The chemical problem at this site was to cover a greasy patch of valines, proline and tryptophan while also satisfying the charged side chains around it, most of them acidic. The target was a Knr4/Smi1-like domain-containing protein from Roseibium, possibly a single domain of it, and the binder was a 73-residue minibinder that faced it with β-strands and a loop. Every structure and binding outcome here was computed, and none was measured.

Target sequence: MSLKKVQQALDLIEANDDADFVGPVSEETIIESEERLELVFPPSYKLFLSTLGCGDIDGLEFYGIVSSDLSVVGVPNAIWVTLDERKRGLPHRYVIIGAGGDGTFFAINTATCDENGECPVDVVSPGGDASRCHGTFGEYFYEELENVFE

Starting binder, the initial parent sequence: QIVKIFKGIYEFKNSRLYYIQLEYKDGSIDRYTMRVRKKTGKVAYKLYTYYNGKVYSTKNKDFDFEKLLEEVR

Here is the predicted structure of the unmutated complex.
């Protein structure tokens, strides 16, 4: 279900000239990312990373892994920005995957994953408040893209 | 008053992204991003200031991201 939504999103991106992603991230780099965050990523987010890495489409940015050097500074690097926000109180169950446009972050909540390892996406504010916005990463990814394409 | 500076430049196939984060002695943080499309020159900016657990977004028409990049090297 979440994986199916990611595949649908990949098909939309493949058909779009404005897509600008770094490309596939190796399994080794993904495992290192999980180790650094002390989290297990949902299979759908791993599919996104192994296919696209990180990038943007028409100004809509999706955070992920920029290169095999996970220490690269900047919000497009999900690993760096998650670790940086932990310094300011981000609960460790989250991995940040995007910006909400009003200073909030979209983040996968790895503490509430289902039996298939798929986890919901919350909107997290710097003050610590969080609210559920999508049931899985795949729904987040597909629905945000759908809004861009209309 | 700046106590820490982060910066990055990222090359994508069709764009370049510039990132700057300034951390201040009072605990406030400025985050700047600028993504420039290589073929069209189209620019997208994001600027957020974090202070006292809250976010303040600003759209500064006079903001010169390139000048800031040079200053923080």
């Amino acid at each position: 279900m979440s994986l199916k939504k990611v595949q649908q999103a990949l098909d939309l991106i493949e058909a779009n000239d404005d897509a600008d992603f770094v490309g596939p991230v190796s399994e080794e780099t993904i495992i290192e990312s999980e180790e650094r965050l002390e989290l297990v990523f949902p299979p759908s987010y791993k599919l996104f990373l192994s296919t696209l890495g990180c990038g943007d489409i028409d100004g809509l940015e999706f955070y992920g892994i920029v290169s095999s050097d996970l220490s690269v500074v900047g919000v497009p690097n999900a690993i760096w920005v998650t670790l940086d926000e932990r310094k300011r109180g981000l609960p460790h169950r989250y991995v940040i995957i995007g910006a909400g446009g009003d200073g909030t972050f979209f983040a996968i909540n790895t503490a509430t994953c289902d039996e298939n390892g798929e986890c919901p996406v919350d909107v997290v504010s710097p003050g610590g408040d969080a609210s559920r916005c999508h049931g899985t990463f795949g729904e987040y990814f597909y629905e945000e893209l759908e809004n861009v394409f209309e | 008053q700046i106590v820490k500076i982060f910066k990055g430049i990222y090359e994508f196939k069709n764009s370049r992204l510039y990132y700057i984060q300034l951390e201040y002695k009072d605990g406030s943080i400025d985050r700047y991003t600028m993504r420039v499309r290589k073929k069209t020159g189209k620019v997208a900016y994001k600027l957020y200031t974090y202070y006292n657990g809250k976010v303040y977004s600003t759209k500064n028409k006079d903001f010169d991201f390139e000048k800031l990049l040079e200053e923080v090297r």

The first mutant combined Y19R and K42F. Binder Y19 lay against target V73, G74, V75 and W80, while K42 had no lasting contact. Its predicted binding was judged worse than that of the parent sequence. No reliable complex emerged. A charge on that nonpolar patch was the likelier cause, though the mutations were not separated.

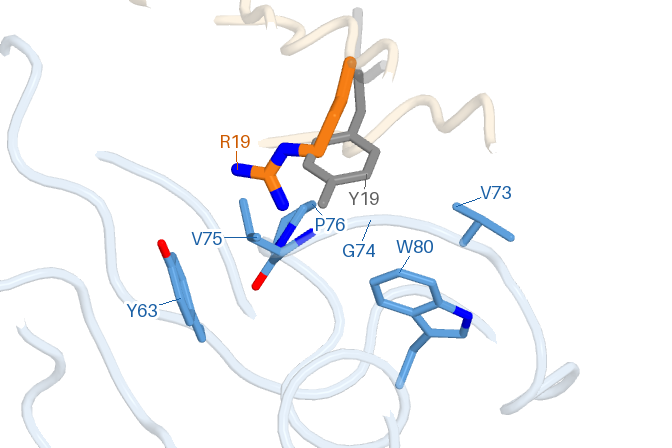
Y19R overlaid on the earlier pose near target V73, V75 and W80, with the old side chain gray, the new one orange and target residues blue. Here and below, any dashes link polar atoms that lie close in one sampled model; some don't hold up in repeat predictions, and the text doesn't count them.

F6H, R35D and Y50F changed the binder's contacts with target V73 and W80, its salt bridges to D56 and E61, and its contact with P126, respectively. The prediction flagged a possible affinity loss. The pose was uncertain, but an aspartate facing two acids would plausibly be repelled.

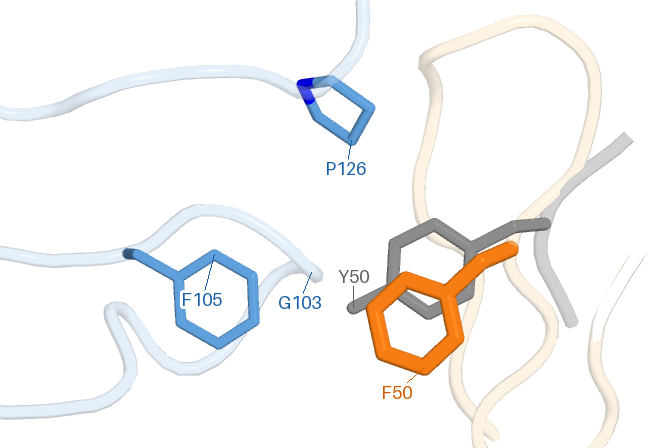
Y50F overlaid on the earlier pose near target G103, F105 and P126.

F6L shrank the side chain on target V73 and W80, and R31F removed an arginine paired with target D84 and E85. This binder was expected to bind less tightly. It could not be placed with confidence, and either loss might have been responsible.

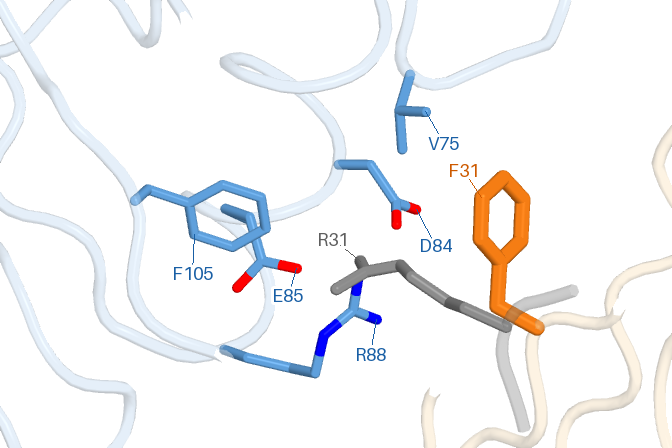
R31F overlaid on the earlier pose near target D84, E85 and R88.

R31M replaced the same arginine, this time with Y50F beside target P126. The mutant lost predicted affinity and had no dependable pose. Two neutral replacements had now fared poorly, suggesting that the salt bridges outweighed the arginine's proximity to target R88, although neither was tested alone.

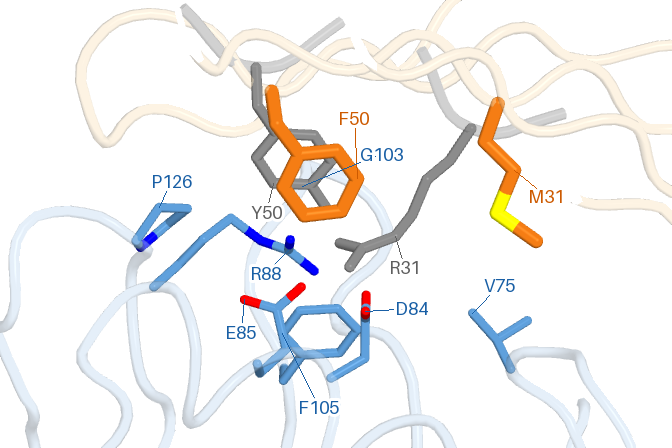
R31M and Y50F overlaid on the earlier pose near target D84, E85 and P126.

I29K altered only the isoleucine resting on target R88. The modelled complex seemed more loosely bound. Its geometry was unresolved, but exchanging a nonpolar contact for a positive charge beside an arginine offered a reasonable explanation.

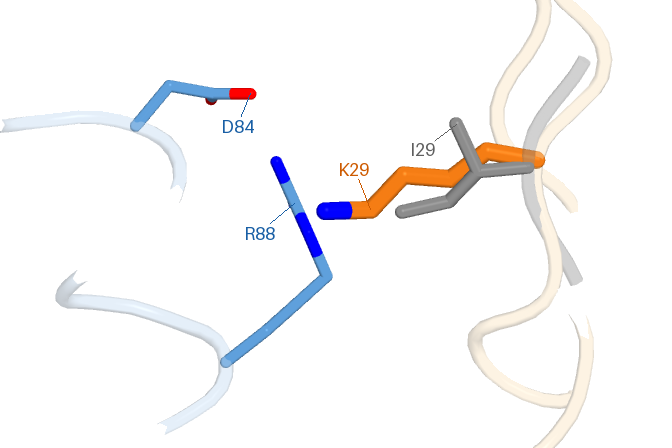
I29K overlaid on the earlier pose near target D84 and R88.

F6W, K13F and Q21V came together. Binder F6 touched target V73 and W80, the K13 backbone hydrogen-bonded to D20, and Q21 hydrogen-bonded to D84. Predicted binding was judged worse, with no trustworthy pose. Valine could not replace the glutamine's bond, but the cause remained open.

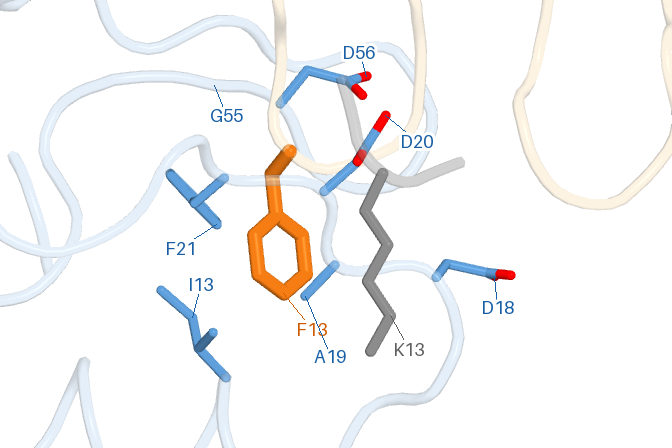
K13F overlaid on the earlier pose near target D18, A19 and D20.

Y10F removed the hydroxyl from a ring that sat among target V66, V72, V73, G74 and P76, where the tyrosine hydrogen-bonded to the V73 and G74 backbone. The model flagged a possible affinity gain, and this mutant became the parent sequence. F10 kept the packing without those bonds, and binder N14 lost its bond to target A19. The ring's nonpolar contacts apparently mattered more than the hydroxyl.

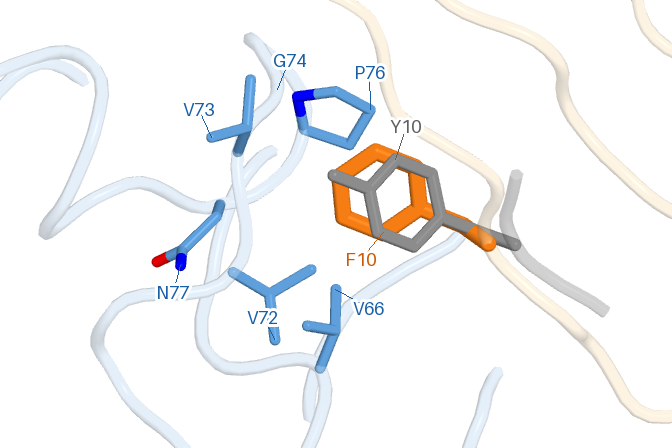
Y10F among target V66, V72, V73, G74 and P76.

G8N and N14K changed a glycine that grazed target V73 and an asparagine lying against target D20. The binder was expected to hold the target more tightly, and both mutations were carried forward. N8 hydrogen-bonded to the V73 backbone, while K14 kept the D20 contacts and added bonds to the target backbone at D17 and A19. Either set could have helped, and lysine suited the acidic surroundings.

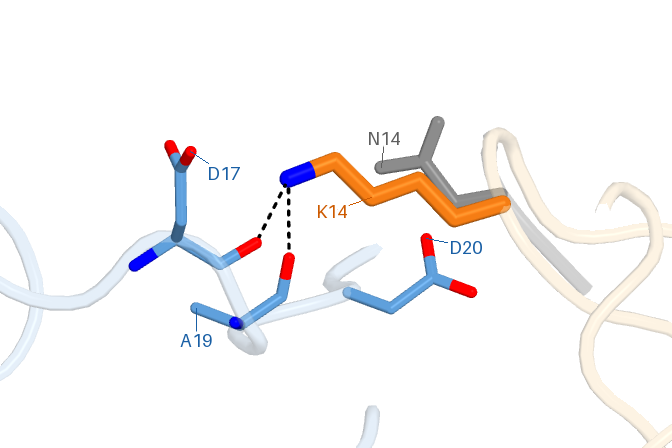
N14K beside target D17, A19 and D20.

R37Y replaced an arginine that formed a salt bridge with target D56 and bonded to the D18 backbone. Its companion, T58L, replaced a threonine that touched target G101 and D102 and bonded to the G103 backbone. The mutant lost predicted affinity. Y37 hydrogen-bonded to target D56 and G59, but L58 made no persistent contact. The new bonds probably could not repay the lost charge pair and threonine contacts.

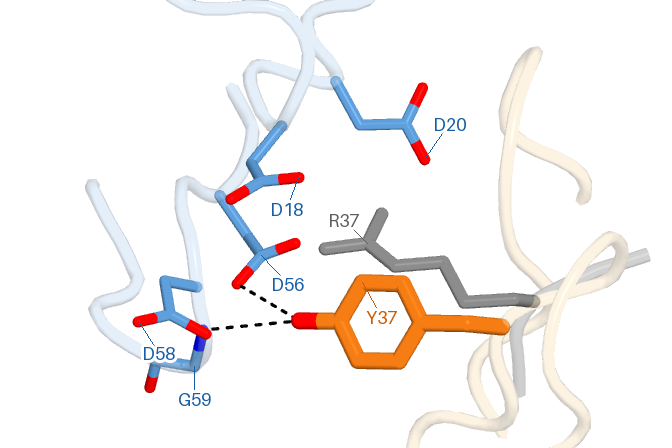
R37Y near target D18, D56 and G59.

T58Y changed that threonine on the target's G101–G103 loop by itself. The computed complex seemed looser. Tyrosine, like leucine, failed to engage the target, suggesting that a small polar residue fitted this turn better than a bulky one.

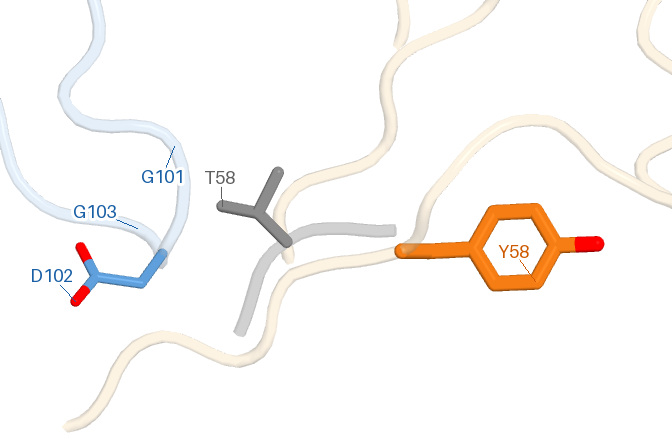
T58Y near target G101, D102 and G103.

F6Y added a hydroxyl to the ring on target V73 and W80, and M34Q changed a residue with no regular target contact. Predicted binding was judged better, making this the parent sequence. Y6 kept the same partners, Q34 stayed off the interface, and binder R35 settled against target E61. These small changes did not clearly explain the gain.

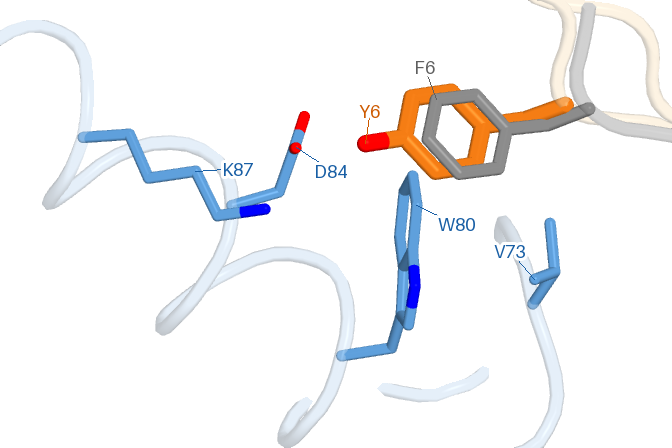
F6Y near target V73, W80 and K87.

L17Y and Y19S exchanged the binder's leucine on target P76 and its tyrosine on G74, V75 and W80. A possible affinity loss was predicted. Y17 reached target E61 with a hydrogen bond while retaining P76, but S19 offered only a bond to the V75 backbone. Uncovering the nonpolar patch may have been costly.

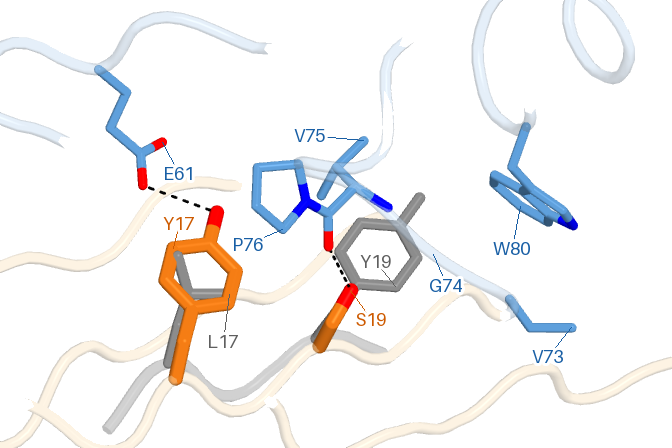
L17Y and Y19S near target E61, V75, P76 and W80.

F10Y restored the hydroxyl to the ring between target V66 and the V72–P76 loop, and Y56H changed a residue that just brushed target D102. The binder was expected to bind about as tightly as the parent sequence, which was retained. Y10 now touched only V66, hydrogen-bonding to its backbone, and H56 had no stable contact. The tie despite reduced packing was unexplained, and it tempered the case for phenylalanine over tyrosine.

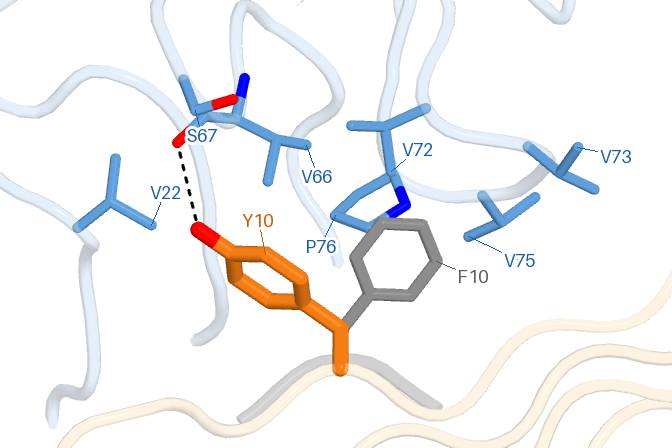
F10Y near target V66, V72, V73 and P76.

I29A, R37E and Y56R altered, in order, the contact with target R88, the salt bridges to D18 and D56, and the slight contact with D102. The mutant lost a great deal of predicted affinity. A29 hardly reached R88, and neither E37 nor R56 held on to the target. Reversing a charge among aspartates was a likely contributor, as was the thinner packing.

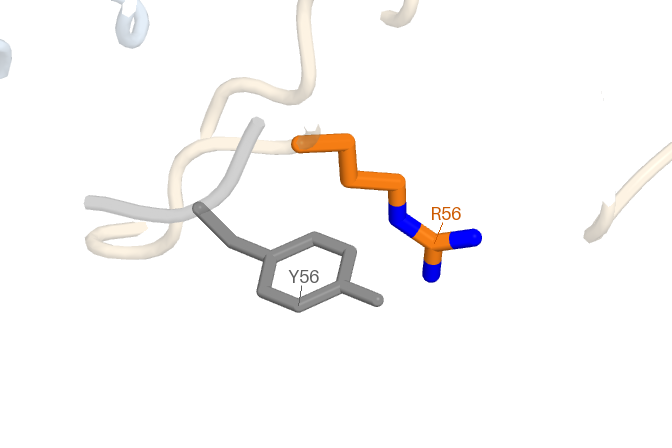
Y56R with the old binder overlaid on the new pose and no target residue near enough to draw.

F10P removed the ring lodged by target V66 and V72–P76, while R31Y removed the salt bridges to target D84 and E85. The modelled complex seemed far more loosely bound, and no credible pose was found. Proline could have both disrupted the strand and vacated the ring's site, compounding the lost charge.

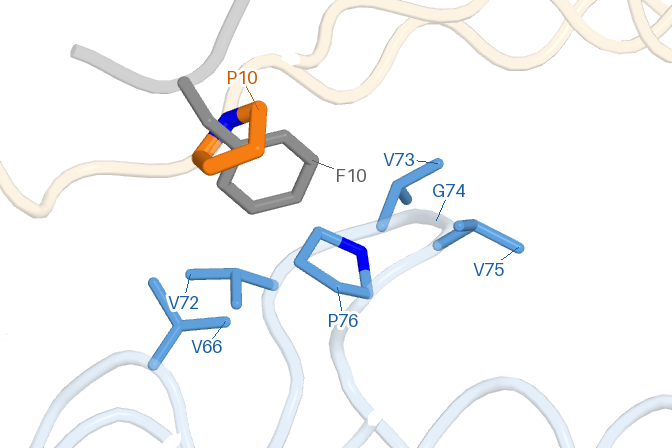
F10P overlaid on the earlier pose near target V66, V72, V73 and P76.

L17Y was then tried alone, replacing the leucine on target P76. Its predicted binding was judged worse. Y17 touched target E61 and P76 and hydrogen-bonded to D56, but binder R35 lost its packing against E61. The larger ring may have intruded on the acids that this arginine served.

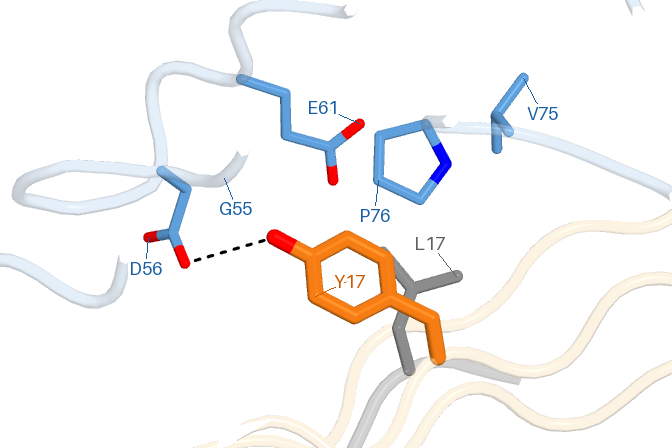
L17Y near target D56, E61 and P76.

Y19S, also alone, removed the ring from target G74, V75 and W80. The prediction flagged a possible affinity loss. Serine again managed only a bond to the V75 backbone. Together with the arginine result, this implied that the position needed a broad nonpolar face.

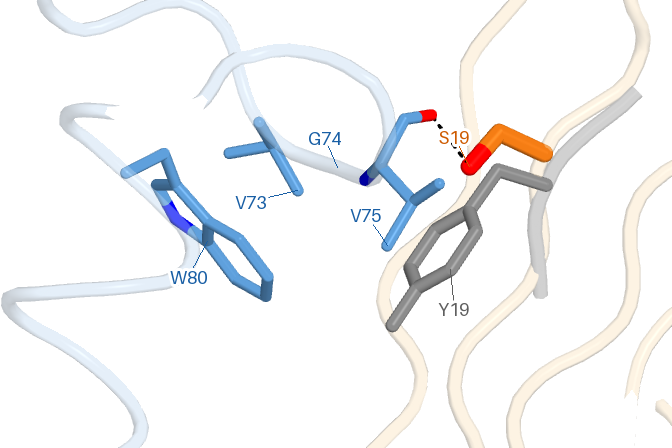
Y19S near target G74, V75 and W80.

I5T, Y19F and Y45F changed a residue away from the interface, the ring on target G74, V75 and W80, and a ring on target E61. This binder was expected to bind more tightly, and all three mutations were kept. T5 remained out of contact, F19 added target V73, and F45 added target G59. Broader ring packing plausibly helped, though no single mutation could be credited.

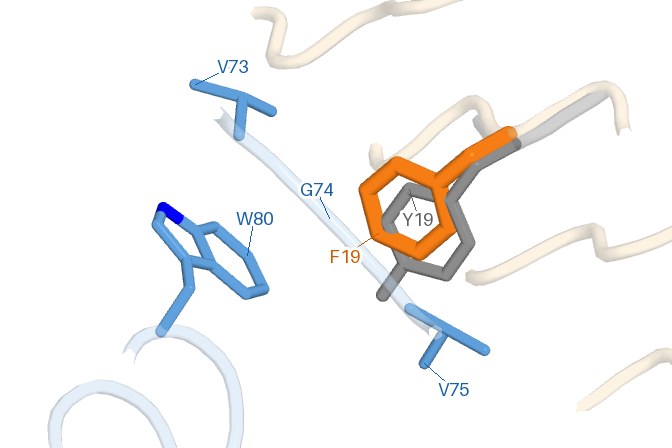
Y19F against target V73, G74, V75 and W80.

That mutant was the best overall, with a confidently modelled interface and far better predicted binding than the start. It carried I5T, F6Y, G8N, Y10F, N14K, Y19F, M34Q and Y45F, and in its model Y6 also hydrogen-bonded to target K87.

Final binder: QIVKTYKNIFEFKKSRLYFIQLEYKDGSIDRYTQRVRKKTGKVAFKLYTYYNGKVYSTKNKDFDFEKLLEEVR

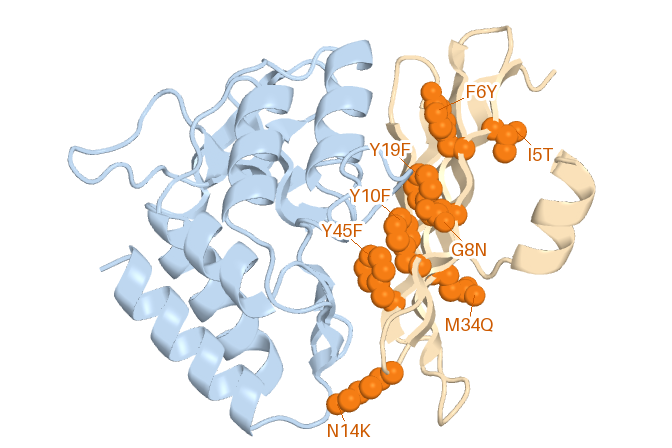
The whole final complex, with the target pale blue, the binder pale orange and side chains that differ from the start as orange spheres.

The predictions favored aromatic rings at binder positions 6, 10 and 19, covering target V66, V72–P76 and W80. The best design used tyrosine at 6 and phenylalanine at 10 and 19, supported by L17 on target P76 and F45 by G59 and E61. Around this core, the models favored arginines at 31, 35 and 37 facing target D84, E85, D56 and E61, although those positions were only changed alongside others. Binder N8 and K14 bonded to exposed target backbone, and the binder's 12–15 stretch held target D20.

The clearest predicted penalties, each seen alone, came from serine at 19, tyrosine at 17 or 58, and lysine in place of I29 beside target R88. Combined mutations also argued against proline at 10, charge at 19, and acids at 35 or 37. What this target appeared to want was nonpolar cover for its central patch and positive charge directed at its acids.